# Designing a Nanobody Against a PagR-Family Repressor, Step by Step

The target is a transcriptional repressor PagR family protein from Bacillota.

Target sequence: MENIKMNNLNDDELYVVNLAERLKAVSHPARLCIVKKLYINGECNVSYFTGCMDVSQSGISQHLSKLKDLGIVTARKQGTESYYSLVDENIIRLVKTFFTEGKDE

Starting nanobody, numbered straight through from its first residue: QVKLQESGGGLVQPGGSLRLSCASSVPISSFNRMGWYRQAPGKQRELVAGINDVGITNYADSVKGRFTISRDDAKNTVFLQMNSLTTEDTAVYYCNAQLVRRRELSQYWGQGTQVTVSS

Co-folded model of the target and the binder:
Amino acid sequence: MENIKMNNLNDDELYVVNLAERLKAVSHPARLCIVKKLYINGECNVSYFTGCMDVSQSGISQHLSKLKDLGIVTARKQGTESYYSLVDENIIRLVKTFFTEGKDE
Amino acid sequence: QVKLQESGGGLVQPGGSLRLSCASSVPISSFNRMGWYRQAPGKQRELVAGINDVGITNYADSVKGRFTISRDDAKNTVFLQMNSLTTEDTAVYYCNAQLVRRRELSQYWGQGTQVTVSS
């Protein structure tokens, strides 16, 4: 496990640390499935994700909370439902690259 | 300044067809996603169809198989072909475009075009 001291980081080093944290977050199969579905379908509610890697609804909510805390997704409420959207340009580019290039026949 | 203008709405009999157009004042390639929403009287606005920046589409269950979204980047226009219309499709149809920049989602809306399906 590598420990990076946060003091004395310049702007480029802070960017690398912050990006690495987001990439680590989406490397999890369930979270990657969530961001893929958001890229393809646009805004989705929690129930739309219950098929991601057979994760329970409570597990989906925990994954969405982590993605939200990192600024990868945003949420809005409508009635009793929460709807999520991708808002991280780098994660959008990553998902576009991995899931659409070479797949459109 | 982004402006979206819908056209092609009107009155049509059940079973008929309409084609909606949404012209954009800026290149539609600049958006992450475009789509069509509709709002019937007394109901909330709902997604009808979306298309992302690589051409992948998604549809509401109520319109699958009957509606087709498409885009023409050269004309800066998104289309909605609506076939086999029923009275349940009566609504104001809105064009929507979405842009993600600096971790902020911006949405742009047209003024809407009325579609009325009645005998």

Structures and outcomes here are all computed, not measured: each effect comes from comparing how a structure prediction model scores the interface before and after a change.

## Step 1: D53M

Does D53M help or hurt? Asp53 sits in the binder's CDR2. It hydrogen-bonds to the target's Tyr39 and forms a salt bridge with the target's Lys96, lying against that lysine as well.

Prediction: It hurts, and by a large margin, so Asp53 stays. With Met53 the model no longer settles on a reliable way of docking, so no new contacts can be read. Methionine is uncharged and cannot form a salt bridge with Lys96, which probably accounts for part of the loss.

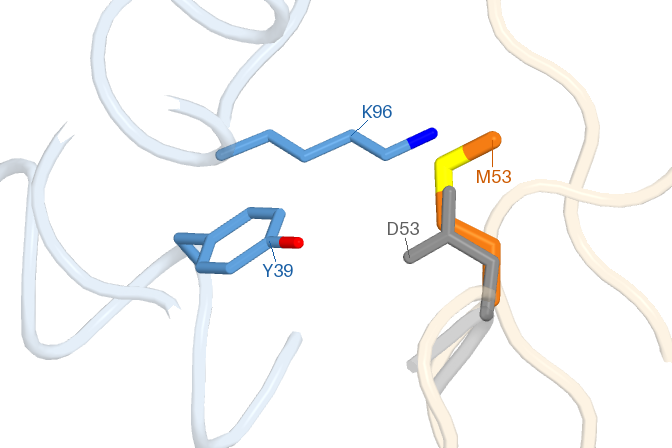
Close-up of D53M with the target's Tyr39 and Lys96; the old side chain is gray, the new one orange and the target's residues blue. In every panel, a dashed line is a polar contact in that particular model; only those that persist from model to model count as bonds in the text.

## Step 2: R33F/T57R/E104N/S106D

Could R33F/T57R/E104N/S106D, made together, weaken the interaction with the target? Arg33, in CDR1, hydrogen-bonds to the backbone of the target's Tyr39 and Ile40 and rests against Asn41 and Gly42. Glu104, in CDR3, only grazes the target's Val87. Thr57 in CDR2 and Ser106 in CDR3 have no steady contact with the target.

Prediction: Unlikely; the set should strengthen it, and all four mutations are carried forward. Phe33 gives up the arginine's hydrogen bonds but still lies against Asn41 and Gly42. Asn104 grazes Val87 as before, and Arg57 and Asp106 stay clear of the target.

Other binder residues shift too. Asn58 moves its hydrogen bond from the backbone of Asn41 to that of Ile40, Gln98 gains one to the backbone of Glu43, and Leu105 now rests against Ser85, while Arg102 loses its backbone hydrogen bond to Glu89. The four mutations came together, so the gain can't be assigned to any one of them.

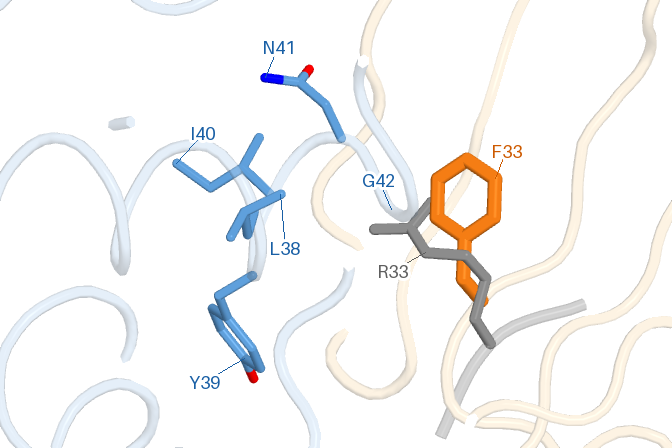
Close-up of R33F with the target's Leu38, Tyr39, Ile40, Asn41 and Gly42.

## Step 3: V100L

I'd welcome your opinion on whether V100L pushes the predicted affinity of the binder up or down. Val100, in CDR3, lies against two greasy target residues, Val87 and Ile92.

Prediction: Down, steeply, and Val100 is kept. The docking becomes too uncertain to say what Leu100 touches. Leucine is just as greasy as valine but one carbon larger, so the likely problem is size: this spot may have no room to spare.

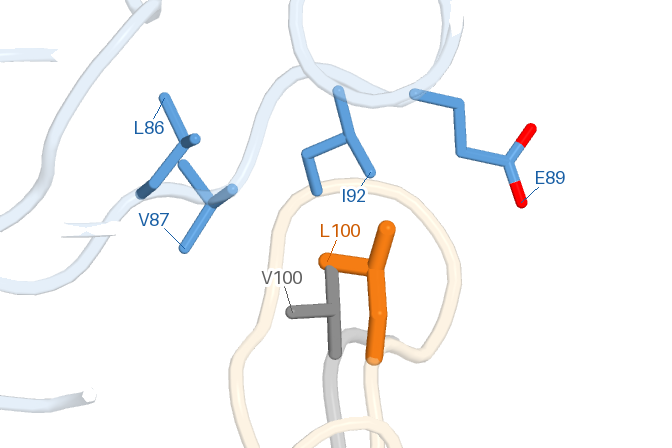
Close-up of V100L with the target's Leu86, Val87, Glu89 and Ile92.

## Step 4: N52G/I56A/R103K/N104D

Identify the impact of N52G/I56A/R103K/N104D on the predicted binding strength of this binder. In CDR2, Asn52 brushes the target's Tyr39 and Ile40, and Ile56 rests against Thr100. In CDR3, Arg103 sits near the target's Arg22, a residue of like charge, and Asn104 grazes Val87.

Prediction: Binding strength decreases greatly, and none of the four mutations is kept. No trustworthy placement comes out, so the new contacts are unknown. Two of the changes, N52G and I56A, trim away side chain that touched the target, which may matter, but the set can't be untangled.

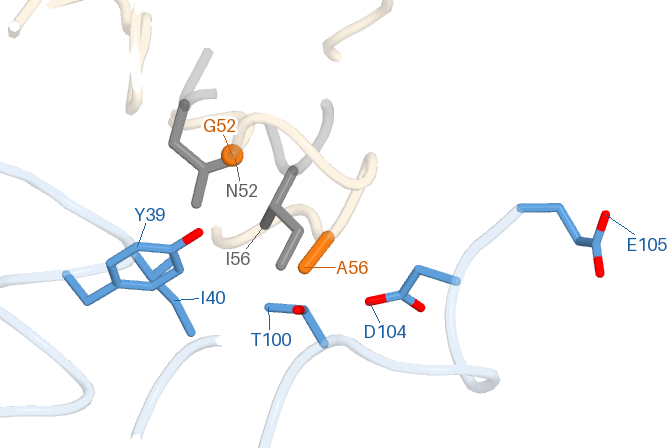
Close-up of N52G and I56A with the target's Tyr39, Ile40, Thr100, Asp104 and Glu105.

## Step 5: F33V/N52D/D53Y/N58G

Should F33V/N52D/D53Y/N58G be avoided? Phe33 rests against the target's Asn41 and Gly42. The other three residues are in CDR2: Asn52 brushes Tyr39 and Ile40, Asp53 hydrogen-bonds to Tyr39, and Asn58 hydrogen-bonds to the backbone of Ile40 while lying against Asn41.

Prediction: Yes, binding drops sharply, and the best design so far is unchanged. The model loses its grip on how the two proteins meet. Glycine has no side chain, so Gly58 cannot repeat the side-chain hydrogen bond of Asn58; that is one plausible cost among four changes.

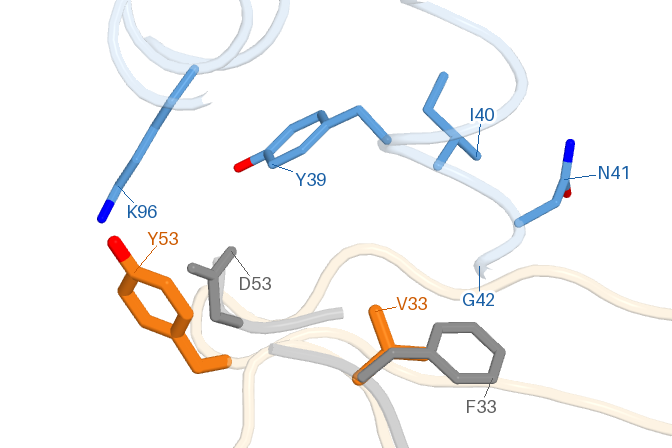
Close-up of F33V and D53Y, with the variant laid onto the earlier design's pose and the target's Tyr39, Ile40, Asn41, Gly42 and Lys96 drawn.

## Step 6: N104H

Does N104H help or hurt? Asn104, in CDR3, makes only glancing contact with the target's Val87.

Prediction: Neither. The two versions come out about even, and Asn104 stays in place. His104 grazes Val87 just as the asparagine did. A side chain this lightly involved probably has little influence on the interface.

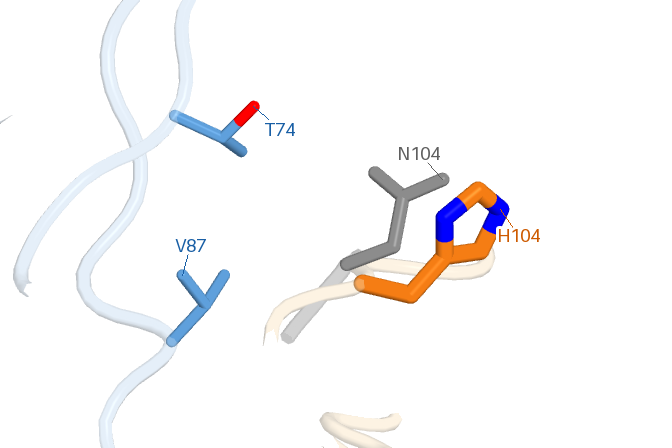
Close-up of N104H with the target's Thr74 and Val87.

## Step 7: F33L

Could F33L weaken the interaction with the target? Phe33, which arrived in step 2, lies against the target's Asn41 and Gly42.

Prediction: Yes, it likely weakens it, and severely, so Phe33 remains. The predicted docking falls apart, leaving no contacts to compare. Leucine is also greasy but has no aromatic ring, so the ring itself may be what this position relies on.

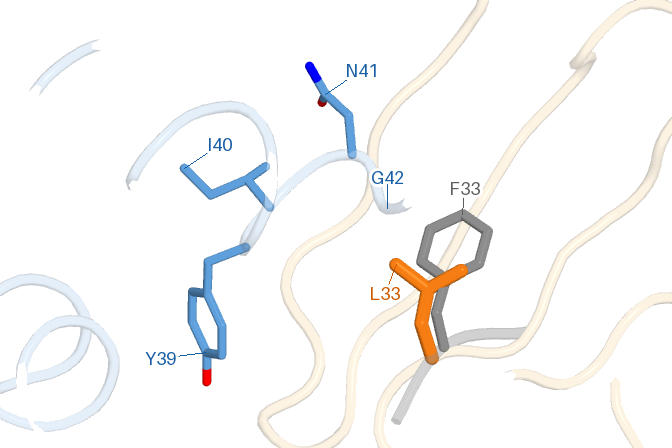
Close-up of F33L with the target's Tyr39, Ile40, Asn41 and Gly42.

## Step 8: N52K

I'd welcome your opinion on whether N52K pushes the predicted affinity up or down. Asn52, in CDR2, makes light contact with the target's Tyr39 and Ile40.

Prediction: Down, by a wide margin; Asn52 is retained. Where Lys52 would end up is unclear, because the model offers no dependable arrangement. Lysine replaces a short, neutral amide with a long, charged chain, which is probably a poor fit here.

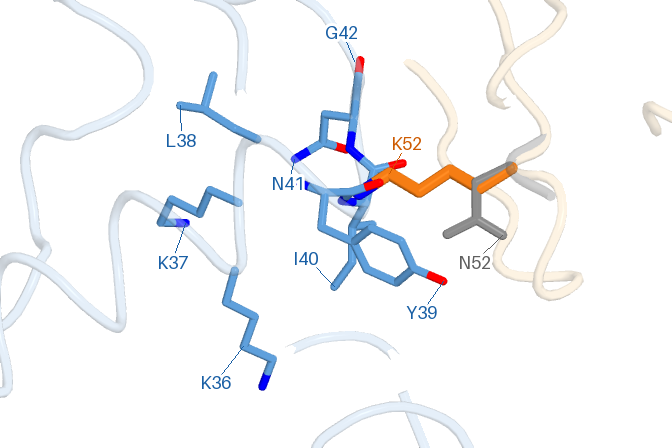
Close-up of N52K, with the variant laid onto the earlier design's pose and the target's Lys36, Lys37, Leu38, Tyr39, Ile40, Asn41 and Gly42 drawn.

## Step 9: D53Y

Identify the impact of D53Y, now on its own, on the predicted binding strength of this binder. In the best design so far, Asp53 hydrogen-bonds to the target's Tyr39.

Prediction: Binding strength decreases, clearly though not drastically, and Asp53 holds its place. This time the docking is readable: Tyr53 lies against Tyr39, Ile92 and Lys96, but the hydrogen bond to Tyr39 is gone. The wider contact apparently doesn't make up for losing that bond and the negative charge near Lys96.

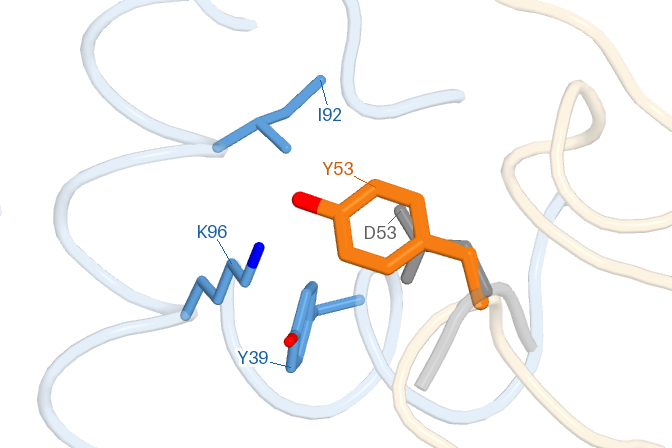
Close-up of D53Y with the target's Tyr39, Ile92 and Lys96.

## Step 10: N52R

Should N52R be avoided? As in step 8, the residue at stake is Asn52, with its light touch on the target's Tyr39 and Ile40.

Prediction: Yes, binding drops heavily, and the asparagine stays. Once more no reliable pose emerges. Arginine, like lysine, is long and positively charged, so the same mismatch is the likeliest explanation.

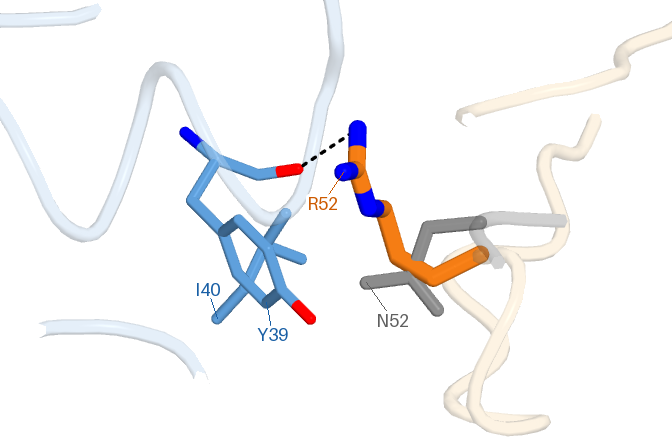
Close-up of N52R with the target's Tyr39 and Ile40.

## Step 11: N58S/R103N/N104Y/L105E

Does N58S/R103N/N104Y/L105E help or hurt? Asn58 hydrogen-bonds to the backbone of the target's Ile40 and rests against Asn41. In CDR3, Arg103 sits near the like-charged Arg22, Asn104 grazes Val87, and Leu105 lies against Glu43 and Ser85.

Prediction: It hurts a great deal, and all four mutations are dropped. The interface can no longer be placed with any confidence. L105E brings a negative charge to a spot beside the target's own Glu43, and that repulsion may be part of the trouble, though four changes at once leave the cause open.

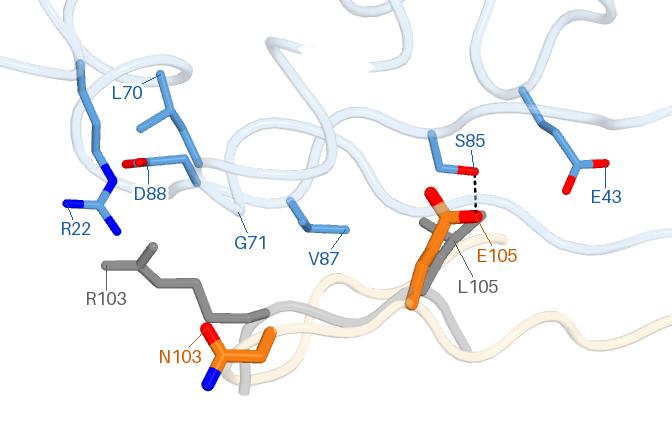
Close-up of R103N and L105E with the target's Arg22, Glu43, Leu70, Gly71, Ser85, Val87 and Asp88.

## Step 12: R103L

Could R103L weaken the interaction with the target? Arg103, in CDR3, has a like charge for a neighbor, the target's Arg22, so removing its charge might look harmless.

Prediction: Yes, it likely weakens it, by a clear amount, and Arg103 is kept. Leu103 grazes Gly71, Val87 and Asp88, and the awkward pairing of charges is gone. On paper that looks like an improvement, so the contacts don't explain this result.

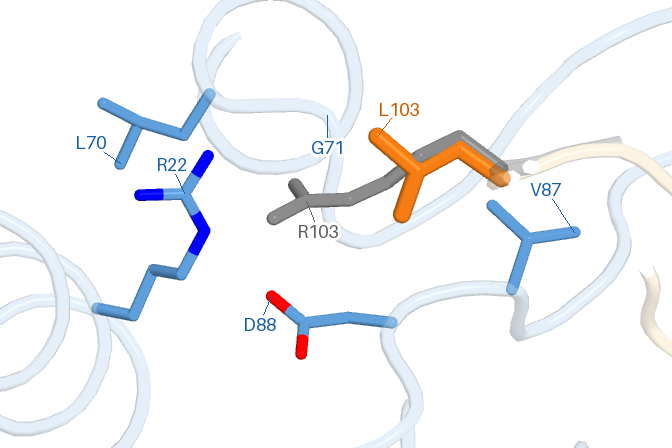
Close-up of R103L with the target's Arg22, Leu70, Gly71, Val87 and Asp88.

## Step 13: Q107N

I'd welcome your opinion on whether Q107N pushes the predicted affinity up or down. Gln107, near the end of CDR3, hydrogen-bonds to the target's Glu43.

Prediction: Down, clearly, so Gln107 stays. Asn107 still forms the hydrogen bond to Glu43, so the listed contacts show no loss. Asparagine carries the same amide on a chain one carbon shorter, and perhaps that reach suits the site less well.

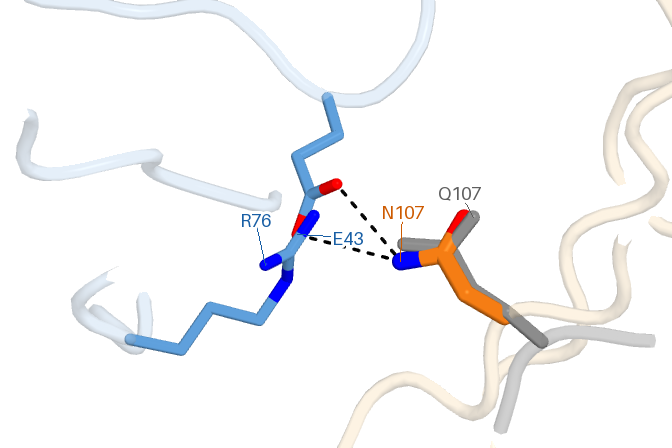
Close-up of Q107N with the target's Glu43 and Arg76.

## Step 14: N58T

Identify the impact of N58T on the predicted binding strength of this binder. Asn58, in CDR2, hydrogen-bonds to the backbone of the target's Ile40 and lies against Asn41.

Prediction: Binding strength increases, and Thr58 joins the best design so far. The new residue still rests against Asn41 but now hydrogen-bonds to Asn41 itself instead of the backbone of Ile40. Threonine pairs a hydroxyl with a methyl group, so it can bond and pack at once, which may suit this spot.

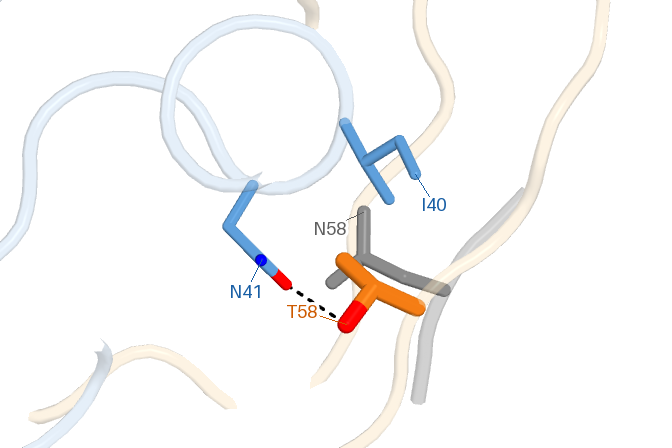
Close-up of N58T with the target's Ile40 and Asn41.

## Step 15: F33V/V54Y/T58N/N104R

Should F33V/V54Y/T58N/N104R be avoided? Phe33 lies against the target's Asn41 and Gly42, Val54 in CDR2 against Tyr39 and Lys96. Thr58 hydrogen-bonds to Asn41 and rests on it, and Asn104 grazes Val87. T58N would undo step 14.

Prediction: Yes, binding drops by a large amount, and the whole set is discarded. No settled docking remains to inspect. F33V removes the aromatic ring, as F33L did alone in step 7, so it may well contribute, but the set doesn't isolate it.

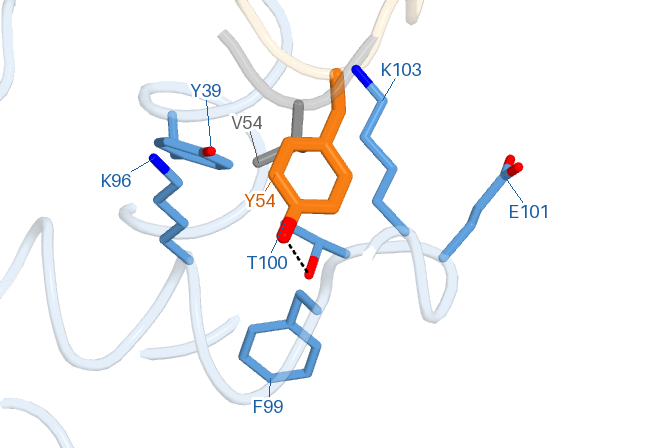
Close-up of V54Y with the target's Tyr39, Lys96, Phe99, Thr100, Glu101 and Lys103.

## Step 16: N52L

Does N52L help or hurt? In the best design so far, the side chain of Asn52 hydrogen-bonds to the backbone of the target's Tyr39.

Prediction: It hurts badly, and Asn52 survives another challenge. The model can't place Leu52 against the target with confidence. Leucine's side chain is purely hydrocarbon and cannot form a hydrogen bond, so losing the amide is the likely cost.

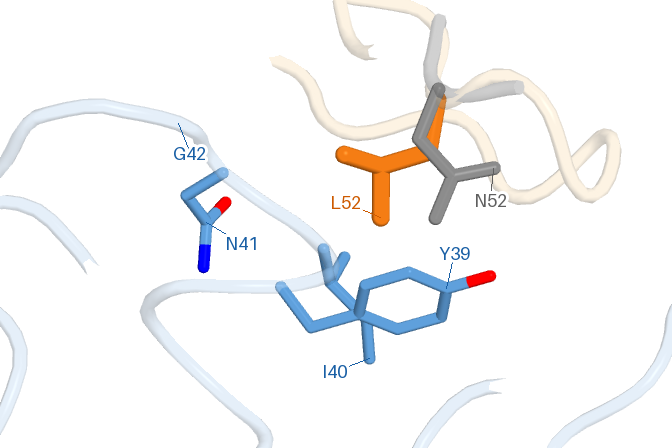
Close-up of N52L, with the variant laid onto the earlier design's pose and the target's Tyr39, Ile40, Asn41 and Gly42 drawn.

## Step 17: V54G

Could V54G weaken the interaction with the target? Val54, in CDR2, rests against the target's Tyr39 and Lys96, and glycine has no side chain to take over that contact.

Prediction: Unlikely; it should strengthen it, and Gly54 is carried forward. Gly54 forms a hydrogen bond to Tyr39 through its own backbone, and the neighboring Asn52 now lies against Tyr39 too. In exchange, Asp53 loses a salt bridge with Lys96. With no side chain in the way, the loop may be able to sit closer to Tyr39.

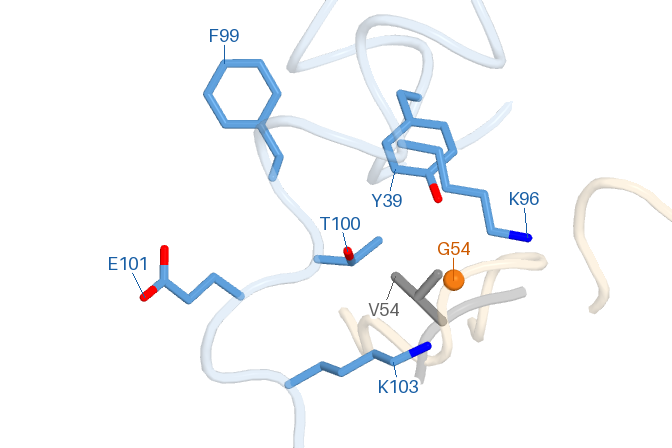
Close-up of V54G with the target's Tyr39, Lys96, Phe99, Thr100, Glu101 and Lys103.

## Step 18: F33Y/I56T/T58P/L105T

I'd welcome your opinion on whether F33Y/I56T/T58P/L105T pushes the predicted affinity up or down. Phe33 lies against the target's Asn41 and Gly42, and Ile56 against Ile40, Phe99 and Thr100. Thr58 touches Ile40 and Asn41 and hydrogen-bonds to Asn41. Leu105 rests against Glu43 and Ser85.

Prediction: Down, and far down, so all four original residues stay. The predicted complex loses its definition. Proline has no hydroxyl, so Pro58 cannot keep the threonine's side-chain hydrogen bond; how much the other three changes add is unknown.

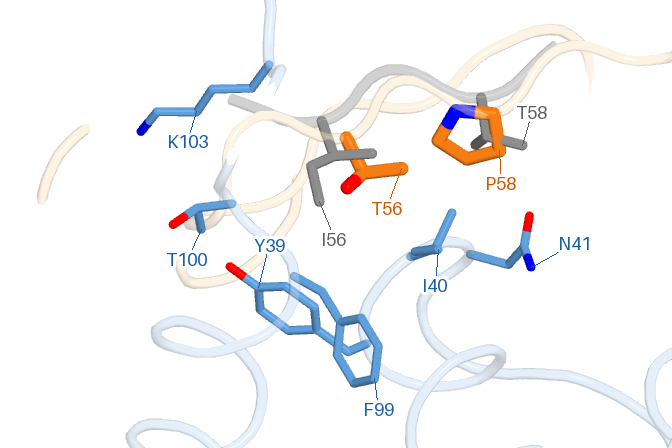
Close-up of I56T and T58P, with the variant laid onto the earlier design's pose and the target's Tyr39, Ile40, Asn41, Phe99, Thr100 and Lys103 drawn.

## Step 19: D53E/G54L/R101Y/L105F

Identify the impact of D53E/G54L/R101Y/L105F on the predicted binding strength of this binder. Asp53 hydrogen-bonds to the target's Tyr39, and Gly54 does so through its backbone. Arg101, in CDR3, grazes Glu89, and Leu105 lies against Glu43 and Ser85.

Prediction: Binding strength decreases greatly, and the set is rejected. Here the contacts can be read. Glu53 only skims Tyr39, Ile92 and Lys96, and Leu54 rests against Tyr39 and Lys96, so both hydrogen bonds to Tyr39 are lost. Tyr101 and Phe105 touch what their predecessors touched, and Arg102 gains a backbone hydrogen bond to Glu89. The missing bonds to Tyr39 are the likeliest reason, though the mutations were not separated.

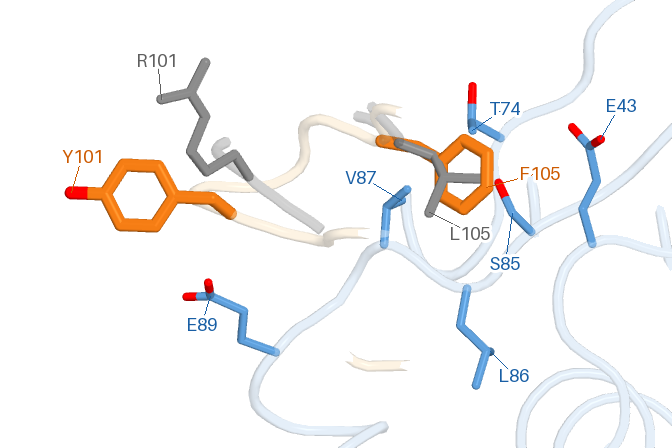
Close-up of R101Y and L105F with the target's Glu43, Thr74, Ser85, Leu86, Val87 and Glu89.

## The best design overall

The best design is the one reached at step 17. It carries R33F/T57R/E104N/S106D, N58T and V54G, and is predicted to bind far better than the starting nanobody.

Final sequence: QVKLQESGGGLVQPGGSLRLSCASSVPISSFNFMGWYRQAPGKQRELVAGINDGGIRTYADSVKGRFTISRDDAKNTVFLQMNSLTTEDTAVYYCNAQLVRRRNLDQYWGQGTQVTVSS

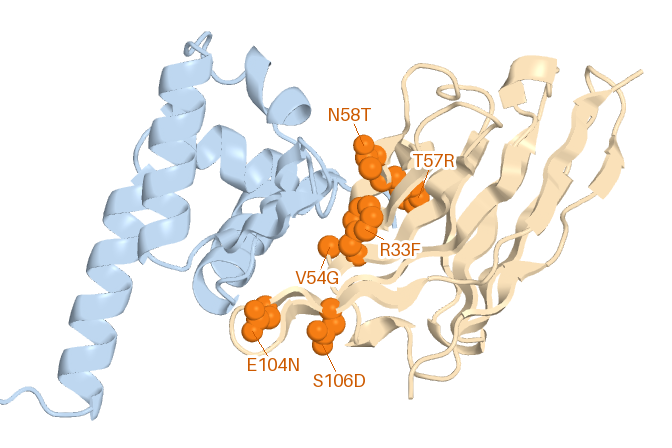
The whole final complex, with the target in pale blue, the binder in pale orange and the side chains that differ from the start as orange spheres.

## What this target wants from a binder

The predictions favor a CDR2 loop that fits closely around the target's Tyr39. Position 52 wants asparagine: lysine, arginine and leucine each fail there alone. Position 53 wants aspartate, since methionine and tyrosine both lose, and even glutamate appears in a losing set. Position 54 favors glycine over valine, and larger side chains there occur only in sets that fail.

Around the target's Ile40 and Asn41, the predictions favor threonine at 58, ahead of asparagine, and phenylalanine at 33. Leucine at 33 fails alone, while valine and tyrosine fail only in company, so the case against those two is weaker. Ile56 offers a greasy surface to Ile40, Phe99 and Thr100; its replacements were tried only in groups.

In CDR3, keep Val100 against the target's Val87 and Ile92, as even one extra carbon is predicted to be costly. Keep Gln107, which bonds to Glu43, and Arg103, although the contacts don't say why Arg103 matters. Leu105 looks worth keeping, and a negative charge there, next to Glu43, seems unwise, but that rests on grouped changes. Position 104 is more forgiving: asparagine and histidine come out even.

Above all, avoid long or charged side chains at 52, bulk at 54 and 100, and any change that gives up the hydrogen bonds to Tyr39 for looser, greasier contact.